# Binder notes: CARD domain-containing protein (Percomorphaceae)

Target, CARD domain-containing protein: MLFSVRSQFVDAVSDPVLNKMLDQLLQQDIINDEEKDSVATKTKADKARTLIDMVRKKGARASSDVIKLIRKLDVHLSEKLHLS

Starting design, an antibody Fv numbered sequentially along each chain: VH: QVQLQQSGPELVRPGASVKISCKASGYTLTGFSMNWVKQRPGQGLEWIGWILPYNDYAKYNEKFKGKATLTVDKSSSTAFMQLSSLTSEDSAVYFCATGRLRGKAYWGQGTTVTVSS VL: DIVMTQAAFSNPVTLGTSASISCRSSKSLLLSGGINLLYWYLQRPGQSPQLLIYRASNRASGVPDRFSGSGSGTDFALRISRVEAEDVGVYYCGQSLNGTRTFGTGTKLELK

A model of the two together, with the target as the first chain:
């Protein structure tokens, strides 16, 4: 699912939402400190690409958790990406 | 079960280089960051750097830039640290340790490097 | 650089009593959302370090509930209730703010 929306996610996500996602993913133990730092220091487009690709490589459970997080943090983005 | 197995002890001369290995088993290497930590005899812990096996991105303690080089071989599930231009100050035990994931972090058994003067 | 400060020794403890180890950071470790990037490790004699507490107050998997972490910002503590002989060793606090790590100098827990 995240692969199919990758381009749209990168284009549409805001930097504030990305930063909230990183903090929540750290809090939920989905990413660790090193992973957060490697993403957080990038520009918005690179940050979004790196985050989504990192999550996809972690597997389907992590991808599902990120989809839930998008729905929670940004309803408009969730609707634009057609995330149920 | 997750294990980090480090290469054996090294006795080296000043000015030489050494490459320490850290073989991961029982988990997917790309799922964890890998940290390297130095401990001199009777001293505390000193962070050297970490590497993300996923994309080979590494970050170093400034003190160890030029001294340590971190790499990963995904095909053998092995992380490496090369130490160059060795001096007696580099005599220490070196640990590899995974970053934390799901409340767990794993440490290798340590590799002793002795730089004989 | 963020400096982590610990006393070199705790007060010696009697088995079955509690101990407390303090750690102070030169900068706040508190992120938004209430997350403190502070960790506790134990190194028993002759062993590798092990993670005890992550993000100030969360016990690592397999760590007994007699270990608890507290504090926020710059001041943190590790409490060990009902100290056992296996708890002897050096306790390090560590921080991971801004992707770098520094450790405290370690606090040695000794039995009376």
């Amino acid at each position: 699912m995240l692969f199919s929306v990758r381009s749209q996610f990168v284009d549409a996500v805001s930097d504030p939402v990305l930063n909230k996602m990183l903090d929540q993913l750290l809090q939920q133990d989905i990413i660790n400190d090193e992973e957060k730092d490697s993403v957080a220091t990038k520009t918005k487009a690179d940050k979004a690409r790196t985050l989504i690709d990192m999550v996809r490589k972690k597997g389907a459970r992590a991808s599902s958790d990120v989809i839930k997080l998008i729905r929670k943090l940004d309803v408009h983005l969730s609707e634009k990406l057609h995330l149920s | 079960q997750v294990q980090l197995q480090q290469s054996g002890p090294e006795l080296v001369r000043p000015g030489a280089s050494v490459k320490i290995s850290c073989k991961a088993s029982g988990y997917t290497l790309t799922g964890f960051s890998m940290n390297w930590v130095k401990q001199r005899p009777g001293q505390g812990l000193e962070w050297i750097g970490w590497i993300l096996p996923y994309n080979d991105y590494a970050k170093y303690n400034e003190k160890f830039k030029g001294k340590a080089t971190l790499t990963v071989d995904k095909s053998s599930s092995t992380a490496f640290m090369q130490l160059s231009s060795l001096t007696s100050e580099d005599s220490a035990v070196y640990f590899c340790a995974t970053g934390r994931l799901r409340g767990k972090a794993y440490w290798g058994q340590g590799t002793t490097v002795t730089v004989s003067s | 650089d963020i400096v982590m400060t610990q006393a070199a020794f705790s007060n010696p403890v009697t088995l079955g009593t509690s101990a407390s180890i303090s750690c102070r950071s030169s900068k706040s470790l508190l992120l938004s959302g209430g997350i403190n990037l502070l960790y506790w490790y134990l190194q028993r004699p002759g062993q590798s370090p092990q993670l005890l507490i992550y993000r100030a107050s969360n016990r690592a998997s397999g760590v007994p509930d007699r270990f608890s972490g507290s504090g926020s910002g710059t001041d943190f503590a590790l409490r060990i209730s009902r100290v056992e002989a296996e708890d002897v060793g050096v306790y390090y606090c560590g921080q991971s703010l801004n992707g770098t790590r520094t450790f405290g100098t370690g606090t040695k827990l000794e039995l009376k």

The structures and binding effects on this page are computed predictions, not measurements.

## Heavy-chain L52F

L52 sits in CDR-H2 of the heavy chain, where its aliphatic side chain rests against the target's E35. The edit replaces it with a larger, aromatic phenylalanine.

In the presence of heavy-chain L52F, predicted binding to the target appears diminished, so the starting design remains the running best. F52 reaches more of the target than L52 did, touching E35, S38 and M54. Elsewhere, however, heavy-chain W50 loses its packing on the target's D37, and heavy-chain R100 loses its salt bridge with D33. The larger ring may fit only at the expense of its neighbours, so added contact at one position need not mean a better interface.

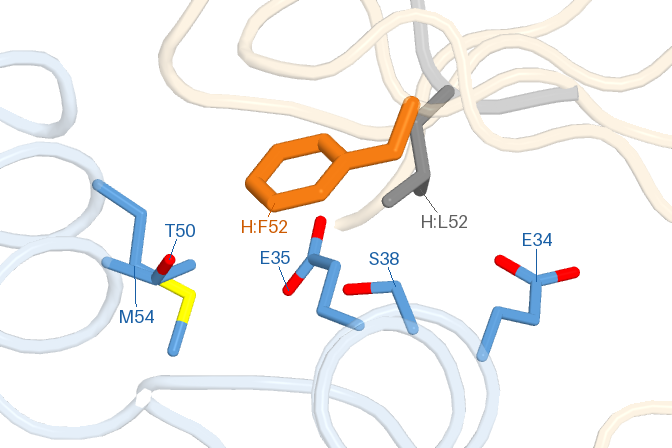
Heavy-chain L52F, with the old side chain in gray, the new one in orange and the target's E34, E35, S38, T50 and M54 in blue. Here and below, any dashes link polar atoms that lie close in one sampled model; the text goes by what most predictions agree on, which may be fewer bonds.

## Heavy-chain S33N with light-chain Y54F

This mutant carries two edits. Heavy-chain S33, in CDR-H1, hydrogen-bonds to the target's N32 and E34 and packs against E34. Light-chain Y54, a framework residue, hydrogen-bonds to the target's D29 and packs against it. S33N enlarges a small polar residue; Y54F keeps the aromatic ring but removes the hydroxyl.

Curator note: with both edits in place, the binder plausibly binds the target much worse, by prediction, and neither is kept. The model does not settle where either new side chain goes, so the original contacts can no longer be relied on. Y54F gives up hydrogen-bonding ability beside an acidic residue, while S33N puts more bulk into a contact made by a small side chain. Either could contribute, and this mutant cannot divide the loss between them.

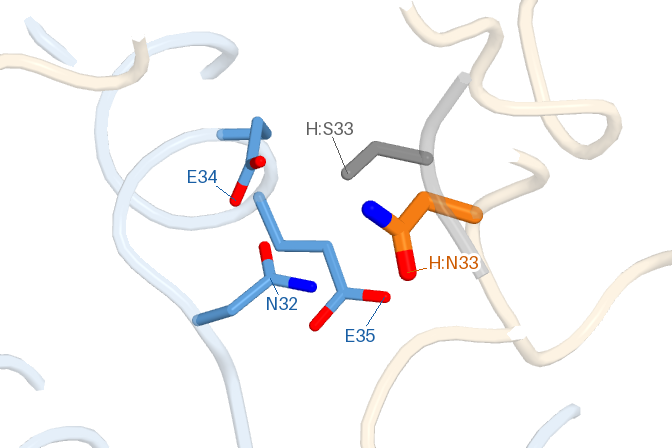
Heavy-chain S33N beside the target's N32, E34 and E35.

## Heavy-chain F32V

Heavy-chain F32 is also in CDR-H1, next to S33, but has no steady contact with the target. The edit swaps its aromatic ring for a compact aliphatic side chain.

The binder bearing heavy-chain F32V is predicted to stick to the target better than the running best, and it takes over that role. V32 itself only grazes the target's N32 and E35. The changes around it are mixed: the backbones of heavy-chain G31 and S33 gain hydrogen bonds to the target's K58 and E35, and heavy-chain R100 packs on D29, while W50 and L52 lose packing. Perhaps the smaller side chain lets the loop settle closer, but the contacts alone do not prove it.

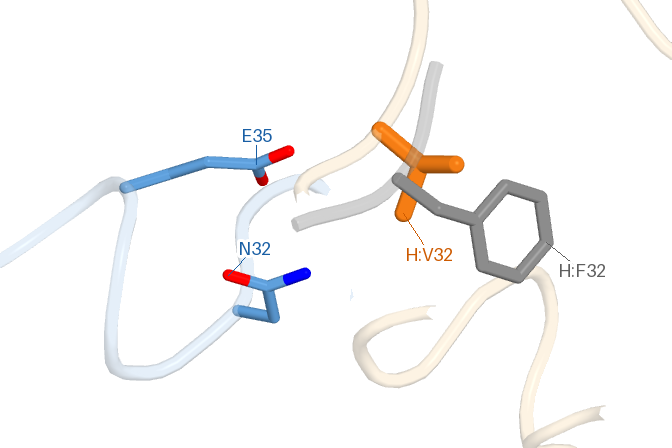
Heavy-chain F32V near the target's N32 and E35.

## Heavy-chain L52S

This edit returns to heavy-chain position 52, now in the V32 background, where L52 makes only light contact with the target's E35 and S38. Serine is smaller and polar.

In the presence of heavy-chain L52S, predicted binding to the target appears diminished, and L52 stays. S52 has no steady contact with the target. Nearby, heavy-chain S33 loses its hydrogen bond to the target's N32 and its backbone hydrogen bond to E35. The likely reason is lost hydrophobic bulk. Taken with L52F, the result suggests that leucine's size suits this spot better than either a larger ring or a small polar group.

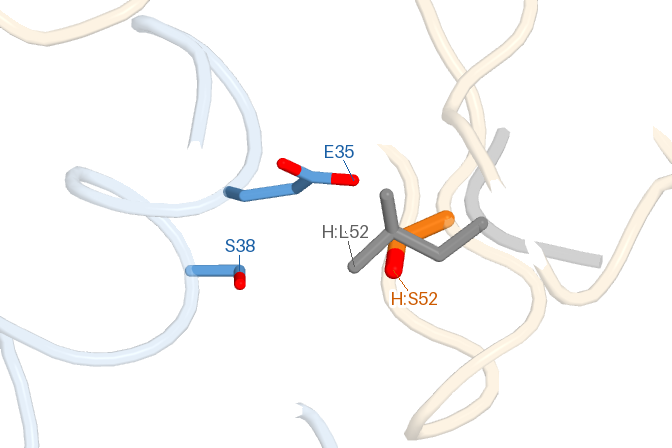
Heavy-chain L52S near the target's E35 and S38.

## Heavy-chain V32M

V32, the valine now carried in CDR-H1 of the heavy chain, lightly touches the target's N32 and E35. Methionine is also hydrophobic, but longer and more flexible.

Curator note: with heavy-chain V32M in place, the binder plausibly binds the target about the same, by prediction, and the running best keeps valine. M32 finds no steady contact of its own. The backbone hydrogen bonds from heavy-chain G31 and S33 disappear, as does R100's packing on D29, while heavy-chain L52 packs on E35 and light-chain Y54 hydrogen-bonds to D29. These gains and losses may roughly cancel. Position 32 seems to tolerate more than one non-aromatic hydrophobic residue.

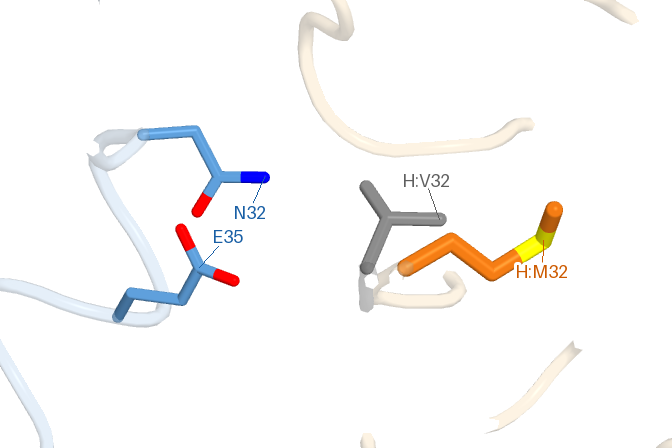
Heavy-chain V32M near the target's N32 and E35.

## Heavy-chain Y54F

Heavy-chain Y54, in CDR-H2, packs on the target's M54 and K57. The edit removes only the hydroxyl and leaves the aromatic ring.

The binder bearing heavy-chain Y54F is predicted to stick to the target far better than the running best, and F54 is carried forward. The new ring still packs on M54 and K57 and now also touches the target's D53. Since the tyrosine hydroxyl had no recorded hydrogen bond to the target, a plausible reading is that the site favors a purely nonpolar ring over one with a polar group that needs satisfying.

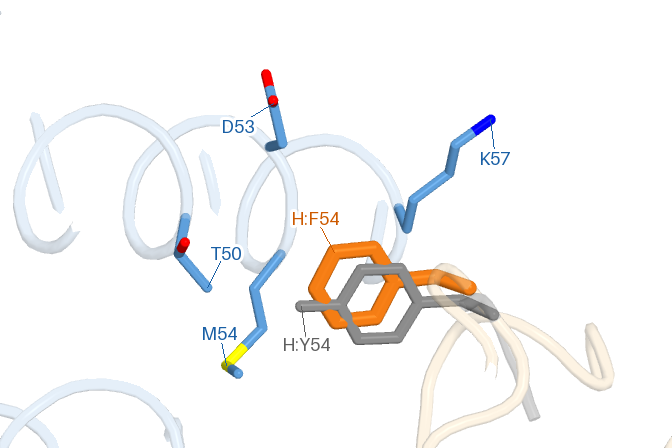
Heavy-chain Y54F near the target's T50, D53, M54 and K57.

## Heavy-chain F54L with light-chain Y39E

Two edits arrive together. Heavy-chain F54 packs on the target's D53, M54 and K57; F54L replaces its ring with a smaller aliphatic group. Light-chain Y39, in CDR-L1, hydrogen-bonds to the target's D33 and packs on it; Y39E substitutes an acid.

In the presence of both edits, predicted binding to the target appears strongly diminished, and neither is kept. L54 still packs on M54 and K57 but loses D53. E39 places a negative charge close to the negatively charged D33, where repulsion is the likely cost. The pair does not show how much of the loss belongs to F54L.

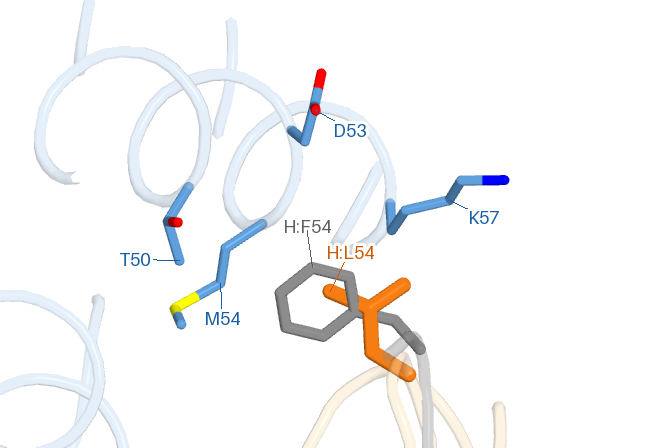
Heavy-chain F54L near the target's T50, D53, M54 and K57.

## Light-chain G99R

Light-chain G99 lies in CDR-L3 and just grazes the target's D37. The edit introduces a long, positively charged side chain beside that acid.

Curator note: with light-chain G99R in place, the binder plausibly binds the target worse, by prediction, so glycine remains. R99 does pack on D37, but heavy-chain K59 loses its salt bridge with that same residue, and light-chain I35 no longer packs on the target's L26. One inference is that a second positive charge near D37 disturbs the first, so the apparent charge match adds nothing useful.

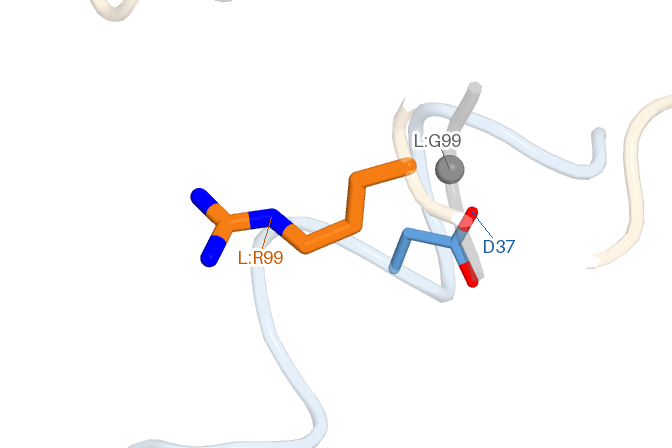
Light-chain G99R near the target's D37.

## Light-chain Y39W

This edit tests light-chain Y39 alone. The tyrosine hydrogen-bonds to the target's D33 and packs on it; tryptophan is aromatic too, but bulkier.

The binder bearing light-chain Y39W is predicted to stick to the target far worse than the running best, and Y39 is retained. The model gives no dependable placement for W39, so the tyrosine's contacts cannot be assumed to survive. Extra size is the likely problem: being aromatic does not seem to be enough here.

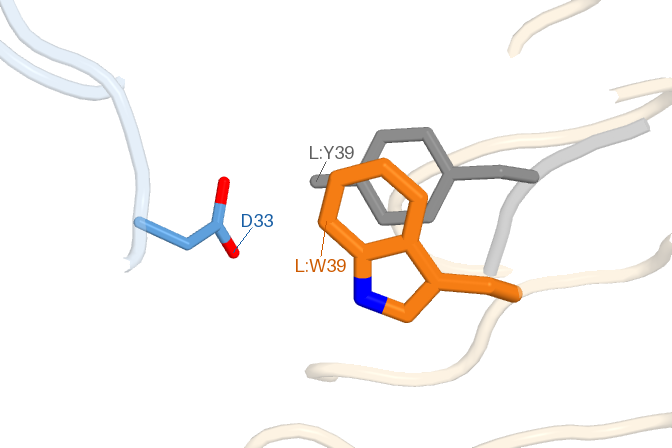
Light-chain Y39W near the target's D33.

## Heavy-chain G31N with light-chain G99K

Both edits replace a glycine. Heavy-chain G31, in CDR-H1, uses its backbone to hydrogen-bond to the target's K58. Light-chain G99, in CDR-L3, lightly touches the target's D37.

In the presence of both edits, predicted binding to the target appears strongly diminished, and the two glycines stay. N31 preserves the backbone hydrogen bond to K58, whereas K99 makes no steady contact. The salt bridge from heavy-chain K59 to D37 is lost again, as it was with G99R, which fits the idea that a positive charge at light-chain 99 unsettles K59. The share due to G31N remains unknown.

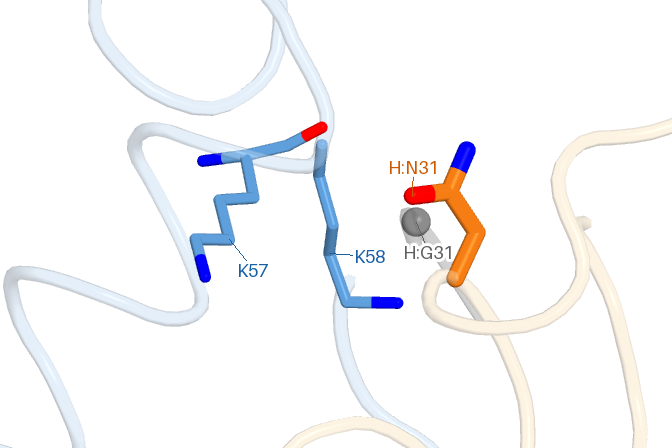
Heavy-chain G31N near the target's K57 and K58.

## Heavy-chain T30R

Heavy-chain T30, in CDR-H1, packs on the target's K57. The edit exchanges a small, neutral side chain for a long, positively charged one.

Curator note: with heavy-chain T30R in place, the binder plausibly binds the target worse, by prediction, and T30 stays. R30 loses the contact with K57, and the backbone hydrogen bonds from heavy-chain G31 to K58 and S33 to E35 go too. Some contacts appear elsewhere, including heavy-chain W50 on D37, without rescuing the prediction. Repulsion between arginine and the target's lysines is the simplest inference.

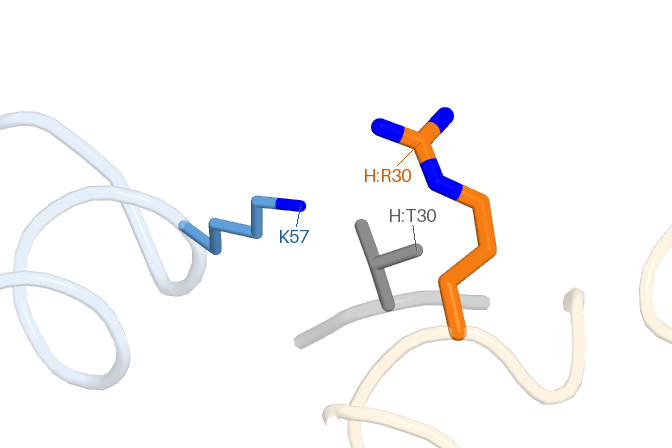
Heavy-chain T30R near the target's K57.

## Heavy-chain N55A with light-chain S96N

Heavy-chain N55, in CDR-H2, lightly touches the target's T50; N55A trims it to a small nonpolar residue. Light-chain S96, in CDR-L3, hydrogen-bonds to the target's D33 and packs on it; S96N is a larger polar replacement.

The binder bearing both edits is predicted to stick to the target far worse than the running best, so neither is adopted. A55 loses the light touch on T50, but N96 keeps both kinds of contact with D33, and heavy-chain W50 even gains packing on D37. The contacts do not explain so large a drop, and the pair leaves its source open.

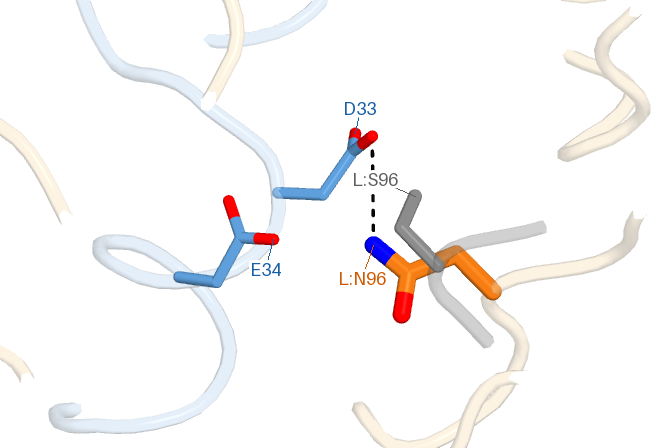
Light-chain S96N near the target's D33 and E34.

## Light-chain Y54Q

Light-chain Y54, the framework residue paired earlier with heavy-chain S33N, makes only slight contact with the target's D29 in the running best. Glutamine is polar but not aromatic.

In the presence of light-chain Y54Q, predicted binding to the target appears about unaffected, and the running best keeps Y54. Q54 touches D29 just as lightly. Light-chain R55 gains a salt bridge with D29 but loses its hydrogen bonds to the backbone of the target's L26 and Q27, perhaps an even trade. In this background, an aromatic ring at light-chain 54 does not look essential.

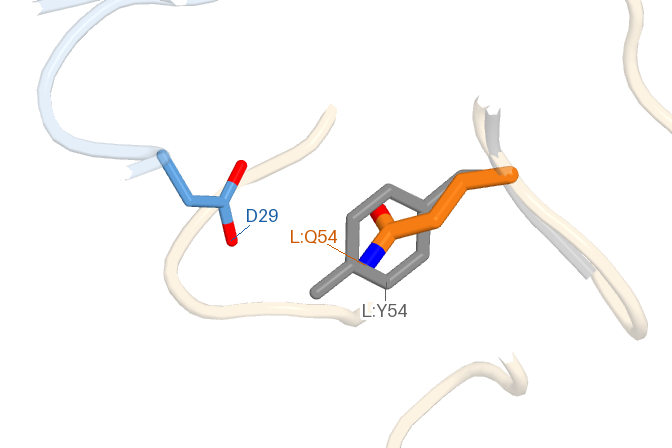
Light-chain Y54Q near the target's D29.

## Heavy-chain S33D

Heavy-chain S33 hydrogen-bonds to the target's N32 and E34, packs on E34, and makes a backbone hydrogen bond to E35. The edit adds a negative charge at this spot.

Curator note: with heavy-chain S33D in place, the binder plausibly binds the target much worse, by prediction, and serine stays. D33 still reaches the target's N32 and packs on E34, but it brings like charge close to E34 and E35. The hydrogen bond from heavy-chain N35 to E34 also disappears. Charge repulsion is the likely reason.

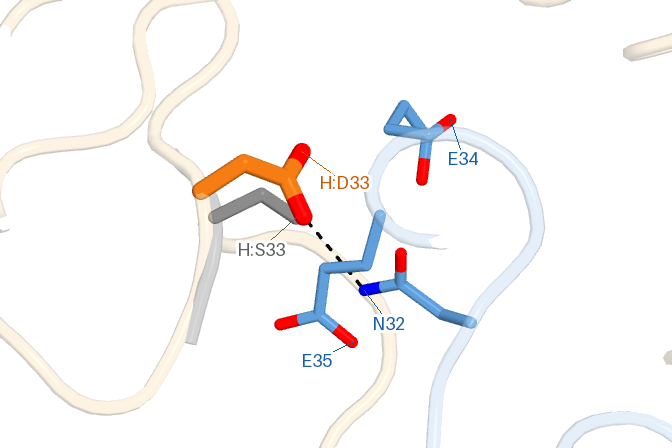
Heavy-chain S33D near the target's N32, E34 and E35.

## Heavy-chain F54Y with heavy-chain R100Q

F54Y restores the tyrosine hydroxyl to the CDR-H2 ring that packs on the target's D53, M54 and K57. R100Q removes the charge from a CDR-H3 arginine that forms salt bridges with the target's D29 and D33, packs on D29, and hydrogen-bonds to N32 through its backbone.

The binder bearing both edits is predicted to stick to the target far worse than the running best, and both are dropped. Y54 loses D53. Q100 keeps a hydrogen bond to D29 and the backbone one to N32, but no salt bridge. Lost charge pairing could add to the cost, though F54Y alone would simply undo the earlier, strongly favored Y54F, so R100Q's share is unclear.

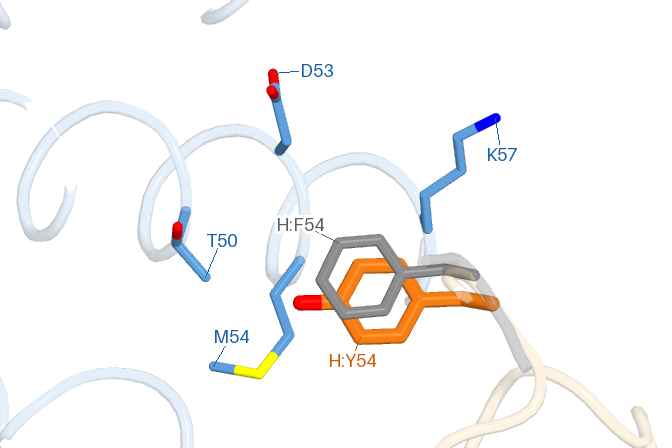
Heavy-chain F54Y near the target's T50, D53, M54 and K57.

## Heavy-chain R100G with heavy-chain R102G

Both edits strip an arginine from CDR-H3. R100 makes the salt bridges with the target's D29 and D33 described above; R102 only brushes D29.

In the presence of both edits, predicted binding to the target appears strongly diminished, and both arginines remain. G100 retains just the backbone hydrogen bond to N32, and G102 gains one to D29. Heavy-chain L101 packs on D29 and I31, but this does not offset the loss. Removing positive charge from an acidic patch is the likely reason, with the split between the two positions unresolved.

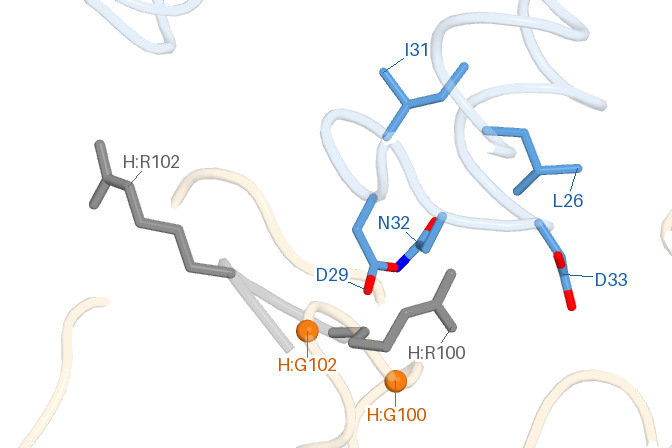
Heavy-chain R100G and R102G near the target's L26, D29, I31, N32 and D33.

## Light-chain L31E with light-chain R55K

Light-chain L31, in CDR-L1, lightly touches the target's L26; L31E makes it acidic. Light-chain R55, in CDR-L2, hydrogen-bonds to the backbone of the target's L26 and Q27 and packs on Q27; R55K keeps the positive charge on a different side chain.

Curator note: with both edits in place, the binder plausibly binds the target better, by prediction, and the pair joins the running best. E31 forms a salt bridge with the target's K36, despite lying near the like-charged D23. K55 keeps the backbone-directed hydrogen bonds and adds a salt bridge with D29. The new opposite-charge pairs offer a likely reason, but the edits are not separated.

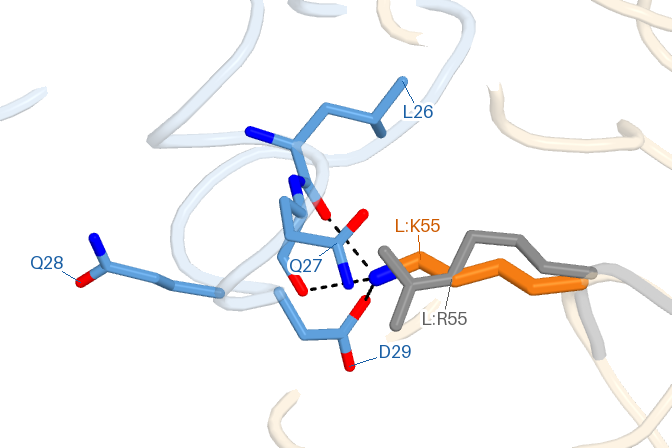
Light-chain R55K near the target's L26, Q27, Q28 and D29.

## The overall best design

The last running best is the overall best. It carries heavy-chain F32V and Y54F with light-chain L31E and R55K, and is predicted to bind far better than the starting design.

Final design: VH: QVQLQQSGPELVRPGASVKISCKASGYTLTGVSMNWVKQRPGQGLEWIGWILPFNDYAKYNEKFKGKATLTVDKSSSTAFMQLSSLTSEDSAVYFCATGRLRGKAYWGQGTTVTVSS VL: DIVMTQAAFSNPVTLGTSASISCRSSKSLLESGGINLLYWYLQRPGQSPQLLIYKASNRASGVPDRFSGSGSGTDFALRISRVEAEDVGVYYCGQSLNGTRTFGTGTKLELK

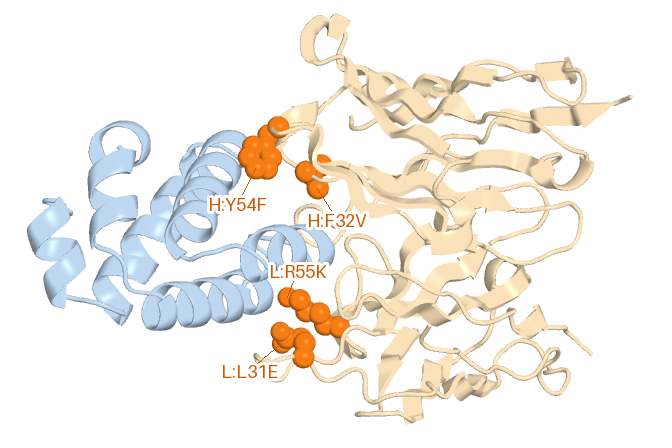
The whole final complex, with the target in pale blue, the binder in pale orange and the side chains that differ from the start as orange spheres.

## What this target wants from a binder

The predictions favor a binder that matches an acidic surface broken by a few lysines. On the heavy chain, R100 answers the target's D29 and D33, and K59 pairs with D37. On the light chain, R101 pairs with E34 and K55 with D29, while E31 meets K36. The losses on removing R100 support keeping positive charge there, though each came with a second edit.

At heavy-chain 54, the predictions favor phenylalanine over tyrosine against M54 and K57; leucine was tried only alongside another edit. Heavy-chain 52 favors leucine over phenylalanine or serine. Position 32 favors valine over phenylalanine, with methionine about equal to valine. Light-chain 39 favors tyrosine beside D33, and heavy-chain 33 favors a small, neutral serine beside E34 and E35.

The predictions advise against acids at heavy-chain 33 and, less certainly, light-chain 39, and against arginine at heavy-chain 30, near K57. Charge matching also has limits: arginine at light-chain 99 is disfavored despite the nearby D37, and lysine there fared badly in a paired mutant. Heavy-chain 31 and 55 and light-chain 96 remain unresolved, since their edits were never tested alone.